# Sequence changes in an antibody Fv against a bacterial sigma factor

Target, a bacterial sigma factor: MSGSASDLQQLYLDHHGWLHGWLRQRMGCSHNAADLAQDTFLRLLSKERDLSPLRDPRAYLSTIAHSLLVNHWRRQAIERAYLQGQSLQ

Starting Fv, with heavy chain (HC) and light chain (LC) each numbered sequentially: VH: EVQLVESGGGLVQPGGSLRLSCAASGFNISLYYIHWVRQAPGKGLEWVASIFNFGGDTSYADSVKGRFTISADTSKNTAYLQMNSLRAEDTAVYYCARDGDYDDDEGTLVLAIAYWGQGTLVTVSS VL: DIQMTQSPSSLSASVGDRVTITCRASQSILFLLAWYQQKPGKAPKLLIYSADDLQSGVPSRFSGSRSGTDFTLTISSLQPEDFATYYCQQSLSSGKSYTFGQGTKVEIK

The predicted pose of the binder on its target:
Amino acid sequence: MSGSASDLQQLYLDHHGWLHGWLRQRMGCSHNAADLAQDTFLRLLSKERDLSPLRDPRAYLSTIAHSLLVNHWRRQAIERAYLQGQSLQ
Amino acid sequence: EVQLVESGGGLVQPGGSLRLSCAASGFNISLYYIHWVRQAPGKGLEWVASIFNFGGDTSYADSVKGRFTISADTSKNTAYLQMNSLRAEDTAVYYCARDGDYDDDEGTLVLAIAYWGQGTLVTVSS
Amino acid sequence: DIQMTQSPSSLSASVGDRVTITCRASQSILFLLAWYQQKPGKAPKLLIYSADDLQSGVPSRFSGSRSGTDFTLTISSLQPEDFATYYCQQSLSSGKSYTFGQGTKVEIK
């Protein structure tokens, strides 16, 4: 009878497709977009025990997903710079 | 070492303008959020503006919209706050700040303000 | 706009005490809250992000917790260097709106 597990399930069903599309447009890779979409919901699950009804769920989801996307881009940029520095040696 | 150094503060008349600079070192500002946060004497913290060049985002507090402009010159690794139409209530120490380092498990550190400069004082007085 | 109501505005405590500071959001912000410490004449320092995640280099005596829209910063055993003002900050609309609480000054008794 847990509200949070059922609420997360419903949130996923209602919004995952939208979130995946939102990320895919920004990342250009369907696989990476699917991974970040999943990570967004996993992050929410790890932090939330009670998902009271949200007035604008996509605003919350996009905030978390945006932070993960920025982190992803930052990680790629740092890795690219390291590999370029390594090749000059 | 991450460093943020503010400059350009000073005394200005109401209605005047100032441009604050935030010289960054130890990281590439194009990959991070840069924030301006101010603190009036004896008061709390107030967010002013943010920029994220990689994503093309800028944002402003309602109290400064239309008067302040945040910008960055990535070739100089420097952010700016152009402040126009200054008012007495804009008197504050202005901090330049950056979001957190990336973290595989904690991608939301981007939402926090992890590194801060020492601030520059702006006084708006007749 | 999201208001952050922080309490108490000040408190006095002794070294070794357990200190609790509360921040309440005017609407749900999920876990999107950070805690900062500020000493006089210094810039703020990040302590906690995402409600309960400890920033690198911050002593483990600091912890954060959340119940609905109520957020708590706890110092399990207050140290002399912990006398400062503490601020909460919401980050729900990343890069678009940040709101700080009014602050809690922790003073030596």
């Amino acid at each position: 009878m847990s509200g949070s597990a059922s609420d997360l399930q419903q949130l996923y069903l209602d919004h995952h497709g939208w979130l995946h599309g939102w990320l895919r447009q920004r990342m250009g890779c369907s696989h990476n977009a699917a991974d970040l979409a999943q990570d967004t919901f996993l992050r929410l699950l790890s932090k939330e025990r009670d998902l009271s009804p949200l007035r604008d769920p996509r605003a919350y989801l996009s905030t978390i997903a945006h932070s993960l996307l920025v982190n992803h881009w930052r990680r790629q940029a740092i890795e690219r710079a390291y590999l370029q520095g390594q090749s000059l040696q | 070492e991450v460093q943020l150094v503010e400059s350009g503060g000073g005394l200005v008349q109401p209605g005047g303008s100032l441009r604050l600079s935030c010289a960054a070192s130890g990281f590439n500002i194009s990959l991070y959020y840069i924030h301006w946060v101010r603190q009036a004497p004896g008061k709390g913290l107030e967010w002013v503006a943010s920029i994220f060049n990689f994503g093309g985002d800028t944002s402003y507090a309602d109290s400064v919209k239309g008067r302040f402009t945040i910008s960055a010159d990535t070739s100089k690794n420097t952010a700016y706050l152009q402040m126009n139409s200054l008012r007495a209530e804009d008197t504050a120490v202005y901090y330049c700040a950056r979001d957190g380092d990336y973290d595989d498990d904690e991608g939301t550190l981007v939402l926090a303000i992890a590194y801060w400069g020492q601030g520059t004082l702006v006084t708006v007085s007749s | 706009d999201i208001q952050m109501t922080q309490s108490p505005s000040s408190l006095s405590a002794s070294v070794g005490d357990r200190v609790t500071i509360t921040c309440r959001a005017s609407q749900s912000i999920l876990f999107l809250l950070a805690w900062y410490q500020q000493k006089p004449g210094k810039a703020p320092k990040l302590l906690i992000y995402s409600a309960d995640d400890l920033q690198s280099g911050v002593p483990s005596r600091f912890s954060g917790s959340r119940s609905g829209t109520d957020f708590t910063l706890t110092i399990s055993s207050l140290q002399p260097e912990d006398f400062a003002t503490y601020y909460c900050q919401q980050s729900l609309s990343s890069g678009k709106s940040y709101t700080f609480g009014q602050g809690t000054k922790v003073e030596i008794k």

All structures and effects on binding are computed, and none is measured by experiment.

## The region around target Arg43 and Lys47

The predicted interaction made by the LC F31Y, LC S50Y variant loses strength against the parent sequence, here the starting Fv. LC Phe31 lies against target Arg43, Leu44, Lys47, Glu48 and Ile64, whereas tyrosine retains only Lys47. LC Tyr50 gives up the serine's hydrogen bonds to target Arg43 and Lys47. A hydroxyl in a partly nonpolar site or a ring in place of a small residue could each be responsible, and neither is kept.

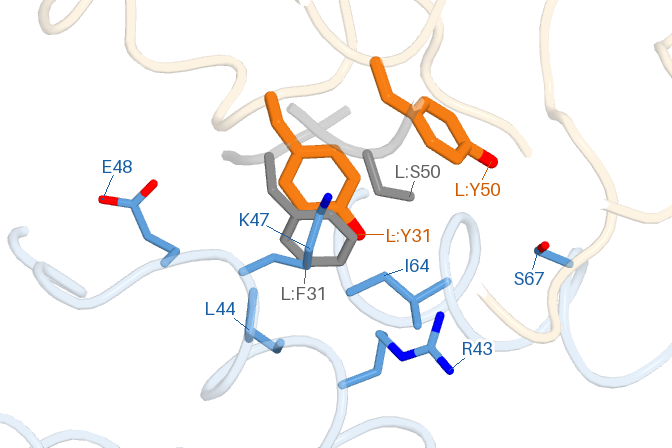
LC F31Y and LC S50Y near target Arg43, Leu44, Lys47, Glu48 and Ile64, with old side chains gray, new ones orange and target residues blue. Throughout, dashed lines are the polar contacts of just the one model drawn; the discussion ignores those that don't recur across predictions.

The HC G55K, LC D53N variant is judged about equivalent to the parent sequence in predicted binding. HC Lys55 reaches target Trp73, where glycine has no stable contact. LC Asn53 trades salt bridges with target Arg43 and Lys47 for a hydrogen bond to Lys47. A gain may offset a loss, or both may be small. The parent sequence stays.

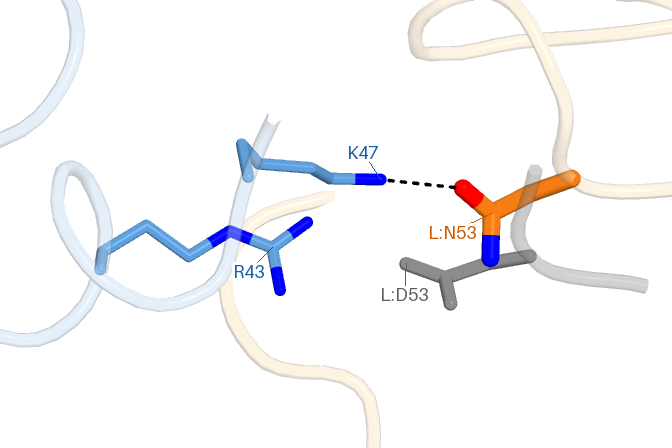
LC D53N beside target Arg43 and Lys47.

Within the binder, the HC G107N and LC D53S changes decrease predicted affinity for the target. The backbone hydrogen bond from HC Gly107 to target Ser67 disappears, and LC Ser53 only grazes target Lys47. Serine may be too short to preserve the polar contact that asparagine makes, and CDR-H3 may need glycine's flexibility. Both changes are dropped.

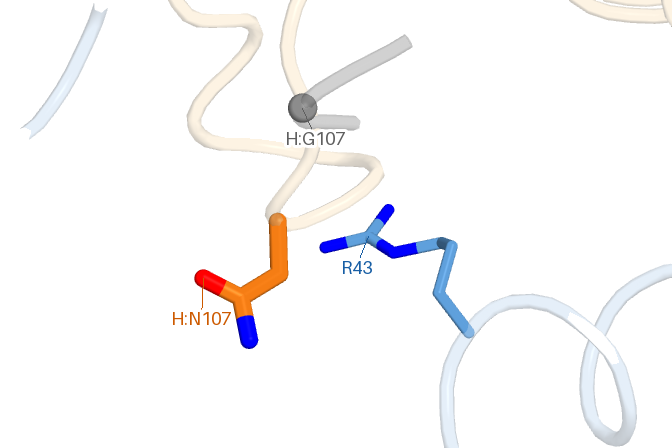
HC G107N near target Arg43, with the old binder laid onto the new pose.

Bearing LC S50G and LC D52F, the binder is predicted to bind the target less strongly. The hydrogen bonds of LC Ser50 and the salt bridge from LC Asp52 to target Lys47 vanish, and neither replacement makes a lasting contact. This basic patch appears to favor polar partners, and the variant is set aside.

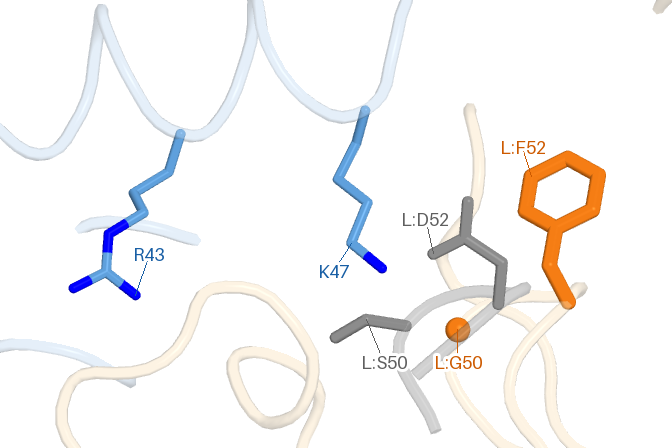
LC S50G and LC D52F beside target Arg43 and Lys47.

## The helix bearing target Trp73 and Arg74

Predicted binding after HC G100D and LC S91P is about the same. HC Asp100 loses the glycine's backbone hydrogen bond to target Arg74 and forms no salt bridge in its place. LC residue 91 remains marginal to target Thr63. New contacts between HC Tyr102 and target Arg43 may compensate, but neither change is adopted.

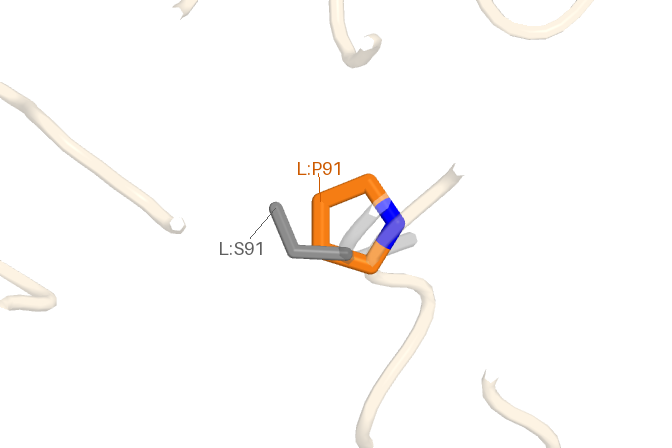
LC S91P, with no target residue close enough to be drawn.

The predicted effect of HC Y32S, HC G107R and LC L30F on binding, judged against the parent sequence, is a reduction. HC Ser32 replaces ring packing against target Arg74 with a hydrogen bond, and the backbone bond of HC residue 107 moves from target Ser67 to Arg43. LC Phe30 adds target Leu44 and Leu51 to the leucine's contacts, so broader packing at one site does not ensure a better design. The cause is not isolated, and all three changes are discarded.

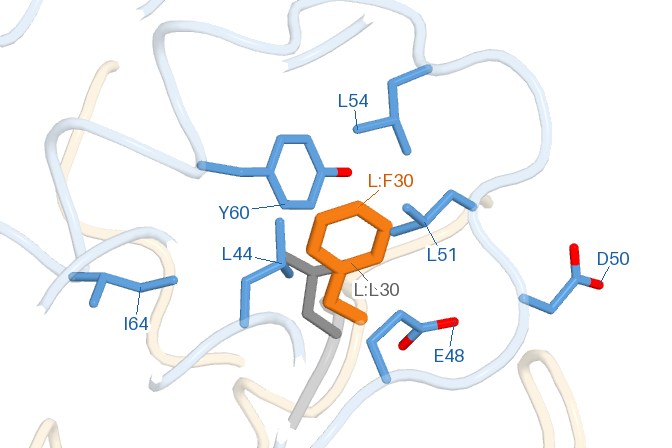
LC L30F among target Leu44, Glu48, Leu51, Leu54 and Tyr60.

The modelled interaction made by the HC D57G, HC D99L variant loses strength against the parent sequence. HC Asp57 only brushes target His66, whereas HC Asp99 forms a salt bridge with target Arg74 that leucine cannot make. That loss is a plausible cause, but the variant cannot be placed reliably on the target, so its contacts are unknown. It is not retained.

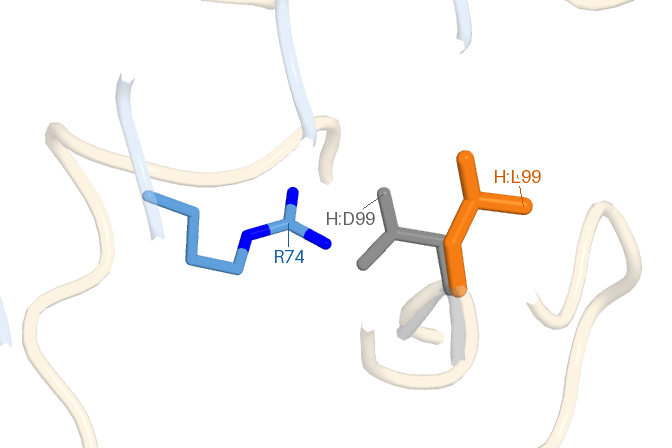
HC D99L near target Arg74, with the variant laid onto the earlier design's pose.

Compared with the parent sequence, the HC F52Y, LC D52S variant is judged roughly equivalent in computed binding. HC Tyr52 keeps the phenylalanine's contact with target Val70 but loses Trp73. LC Ser52 holds target Lys47 by a hydrogen bond instead of a salt bridge, suggesting that a neutral polar group can suffice here. The parent sequence is unchanged.

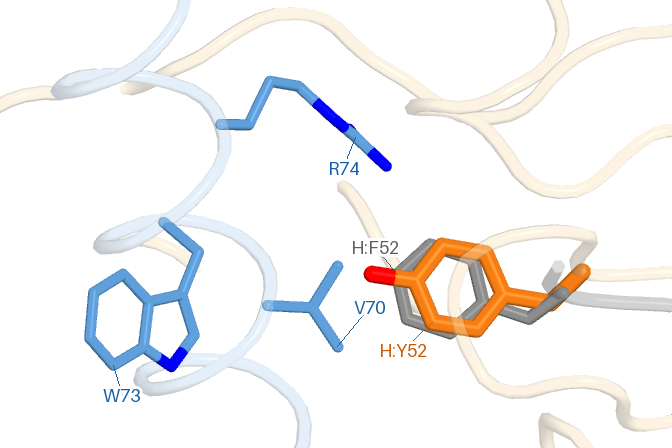
HC F52Y beside target Val70, Trp73 and Arg74.

## CDR-L1 and the surface around target Tyr60

The LC S28N and LC L92E changes do not appreciably alter the binder's predicted affinity. LC Asn28 preserves the backbone hydrogen bond to target Tyr60 and adds contact with Leu54. LC Glu92 loses the leucine's packing against target Tyr60 and its backbone bond to Thr63. The effects may cancel, and neither change is carried forward.

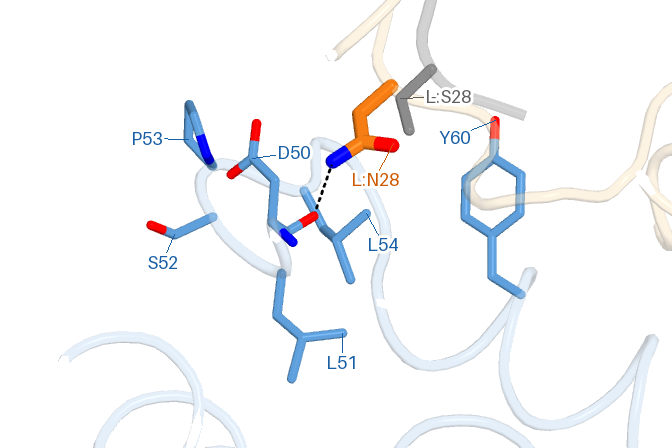
LC S28N near target Ser52, Pro53, Leu54 and Tyr60.

Bearing LC L30G and LC S93N, the binder is predicted to bind the target more strongly. LC Gly30 gives up most of the leucine's contact with target Glu48, Leu54 and Tyr60, while LC Ser28 leaves its bond to target Tyr60 and settles against Ser52 and Leu54. LC Asn93 turns a glancing contact with target Thr63 into a backbone hydrogen bond. The gain may come from a resettled CDR-L1, the new bond or both. This variant becomes the parent sequence.

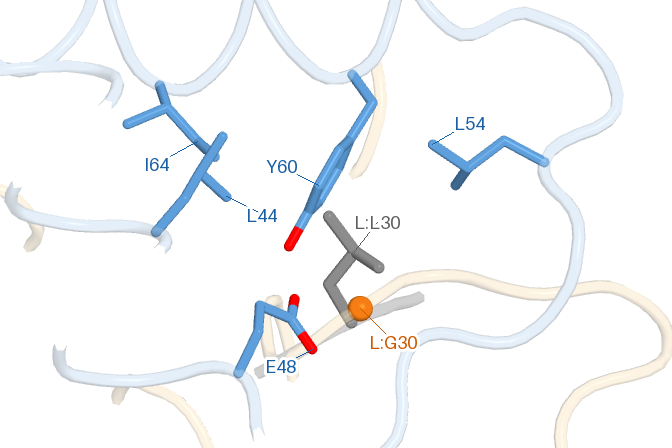
LC L30G among target Leu44, Glu48, Leu54, Tyr60 and Ile64.

Predicted binding after HC D99N, LC F31G and LC D53Y is far weaker. HC Asn99 loses the salt bridge to target Arg74, and LC Tyr53 loses the one to target Lys47. LC Gly31 has no ring to lay against target Lys47, Glu48 and Ile64. The binder shifts on the target, probably because both chains lose anchors at once, and the changes are rejected.

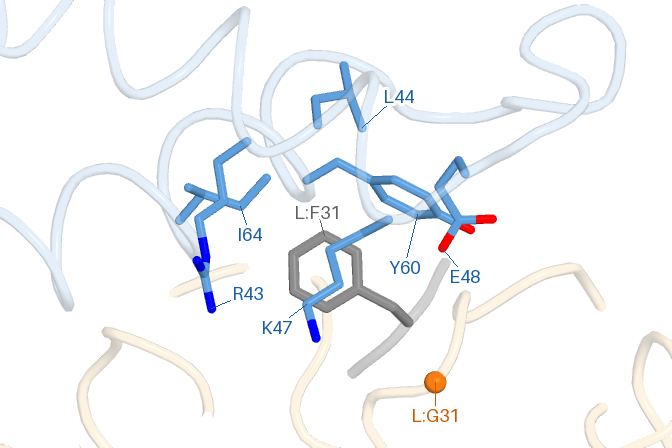
LC F31G near target Lys47, Glu48, Tyr60 and Ile64.

The computed effect of HC Y102F and LC L32R on binding is a large reduction. In the parent sequence, HC Tyr102 rests against target Asn71, Arg74, Arg75 and Ile78, and LC Leu32 against target Tyr60 and Thr63. A long cation may fit poorly at the leucine's site, but the variant yields no dependable structure, so contacts cannot explain the result. Neither change is kept.

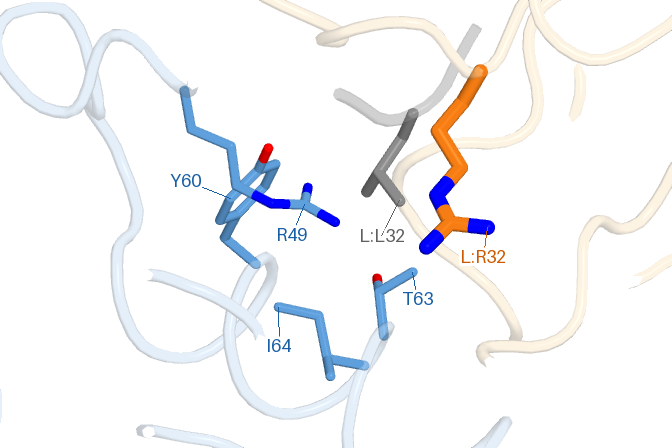
LC L32R near target Arg49, Tyr60, Thr63 and Ile64.

The predicted interaction made by the HC L31N, LC F31D variant loses much strength against the parent sequence. HC residue 31 moves from target Arg74 and Ala77 to Trp73. LC Asp31 replaces aromatic packing with salt bridges to target Lys47 and Arg49 and a hydrogen bond to Tyr60. The binder also shifts, separating HC Asp99 and Gly100 from target Arg74. The new charge pairs apparently cannot repay these losses, and the variant is dropped.

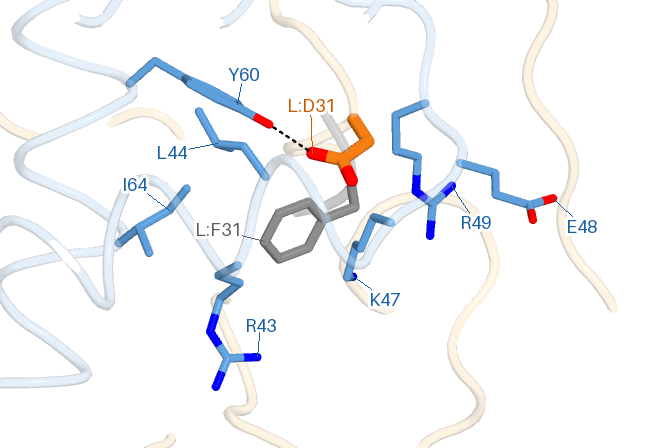
LC F31D among target Lys47, Glu48, Arg49, Tyr60 and Ile64.

The HC D99G, LC S28G variant is judged worse than the parent sequence in predicted binding. The HC Asp99 salt bridge disappears, along with backbone hydrogen bonds from HC Leu31 and Gly100 to target Arg74. LC Gly28 only skims target Ser52 and Leu54, where serine sits closely. The aspartate may help position that arginine for its other partners, although either change could contribute. The parent sequence stands.

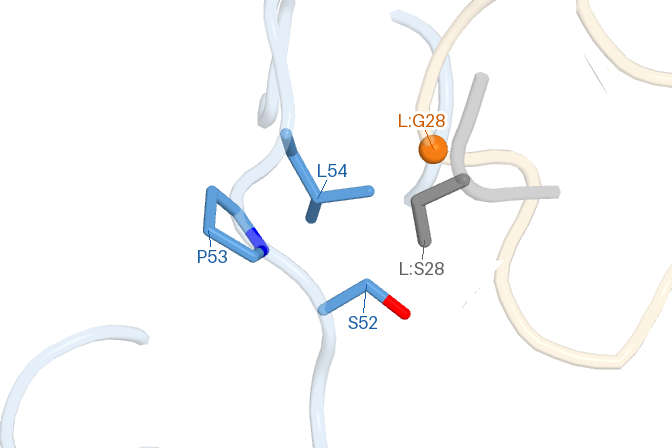
LC S28G beside target Ser52, Pro53 and Leu54.

## CDR-H2 and the CDR3 loops

Within the binder, the HC F54L and HC G55K changes increase predicted affinity for the target. HC Leu54 maintains the phenylalanine's contact with target Trp73, and HC Lys55 joins it, plausibly laying its methylene groups against the indole. Since G55K gives no net gain alongside LC D53N, the benefit cannot be assigned to lysine alone. Both changes enter the parent sequence.

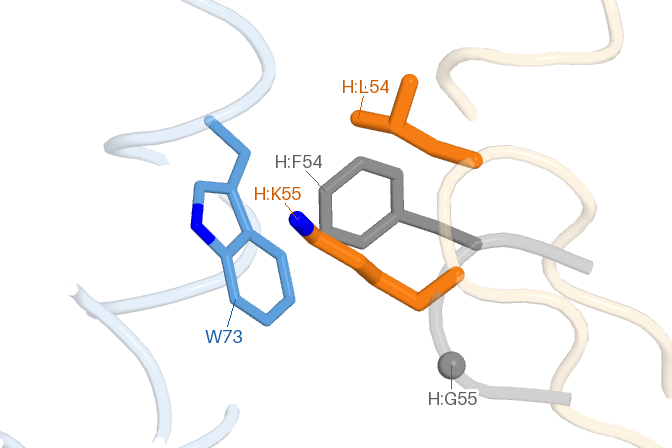
HC F54L and HC G55K beside target Trp73.

Bearing HC G56S and LC K96E, the binder is expected to bind with essentially unchanged strength. Neither position engages the target consistently before or after, which probably explains why even a charge reversal is tolerated. The changes are not adopted.

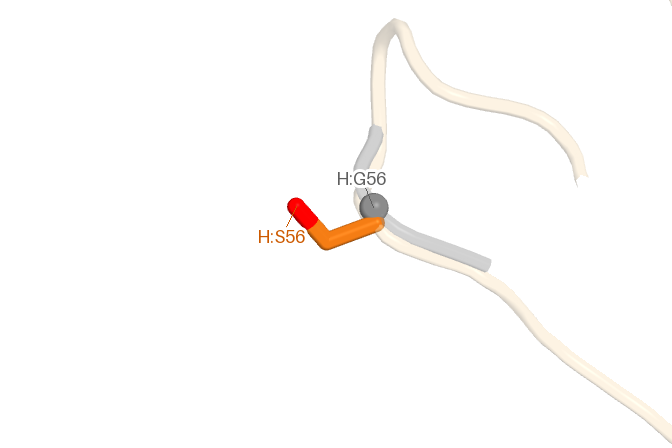
HC G56S, with no target residue near enough to be drawn.

Predicted binding after HC T108H, LC S91L and LC S97G is stronger. Like the residues they replace, HC His108 only grazes target Arg43, LC Leu91 is marginal to target Thr63, and LC Gly97 has no stable contact. Elsewhere, HC Leu31 gains packing against target Arg74 and HC Tyr33 against target His66, while HC Asp99 loses its salt bridge. These contacts do not clearly explain the gain, which may reflect altered loop shape. All three changes are kept.

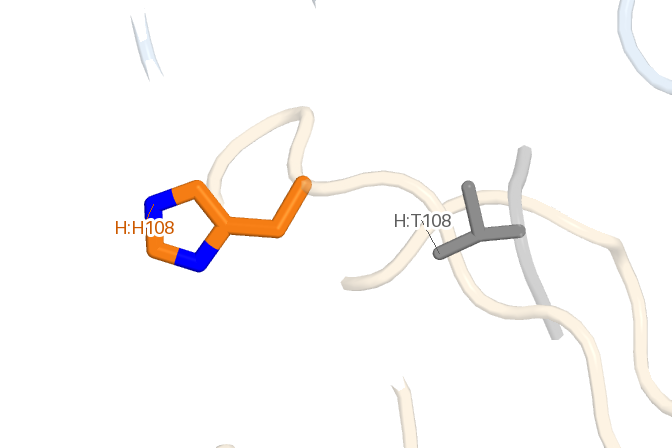
HC T108H, with the old binder laid onto the new pose and no target residue close enough to be drawn.

## The interface as a whole

The best design combines HC F54L, G55K and T108H with LC L30G, S91L, S93N and S97G. Its predicted binding is far better than that of the starting Fv, and its interface is modelled with confidence.

Final Fv: VH: EVQLVESGGGLVQPGGSLRLSCAASGFNISLYYIHWVRQAPGKGLEWVASIFNLKGDTSYADSVKGRFTISADTSKNTAYLQMNSLRAEDTAVYYCARDGDYDDDEGHLVLAIAYWGQGTLVTVSS VL: DIQMTQSPSSLSASVGDRVTITCRASQSIGFLLAWYQQKPGKAPKLLIYSADDLQSGVPSRFSGSRSGTDFTLTISSLQPEDFATYYCQQLLNSGKGYTFGQGTKVEIK

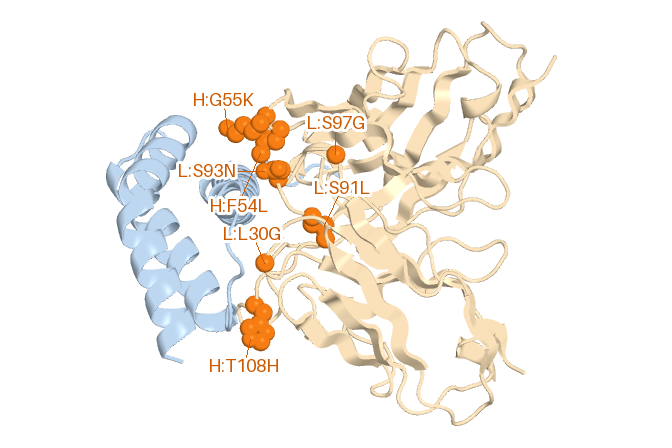
The whole final complex, with the target pale blue, the binder pale orange and side chains that differ from the start as orange spheres.

On the light chain, the predictions favor LC Phe31 against target Lys47, Glu48 and Ile64, and nonpolar LC Leu32 against target Tyr60 and Thr63. Target Lys47 suits polar or acidic partners at LC positions 50, 52 and 53, while LC Arg66 pairs with target Glu48. Glycine at LC position 30 is favored together with LC Asn93, with a small polar residue at LC position 28 meeting target Ser52 and Leu54.

On the heavy chain, they favor aromatic or aliphatic surface around target Val70 and Trp73, supplied by HC Phe52, Leu54 and the stem of Lys55. HC Leu31 and Tyr32 cover target Arg74, and HC Tyr33 hydrogen-bonds to target His66. HC Gly107 and Asp99 seem worth retaining, since every variant replacing either fares worse, although the best design lacks the aspartate's salt bridge.

Because every change is tested in combination, the cautions are inferences. The predictions disfavor replacing LC Phe31 with a polar or tiny residue, putting arginine at LC position 32, and exchanging the small polar partners of target Lys47 for bulky aromatic rings.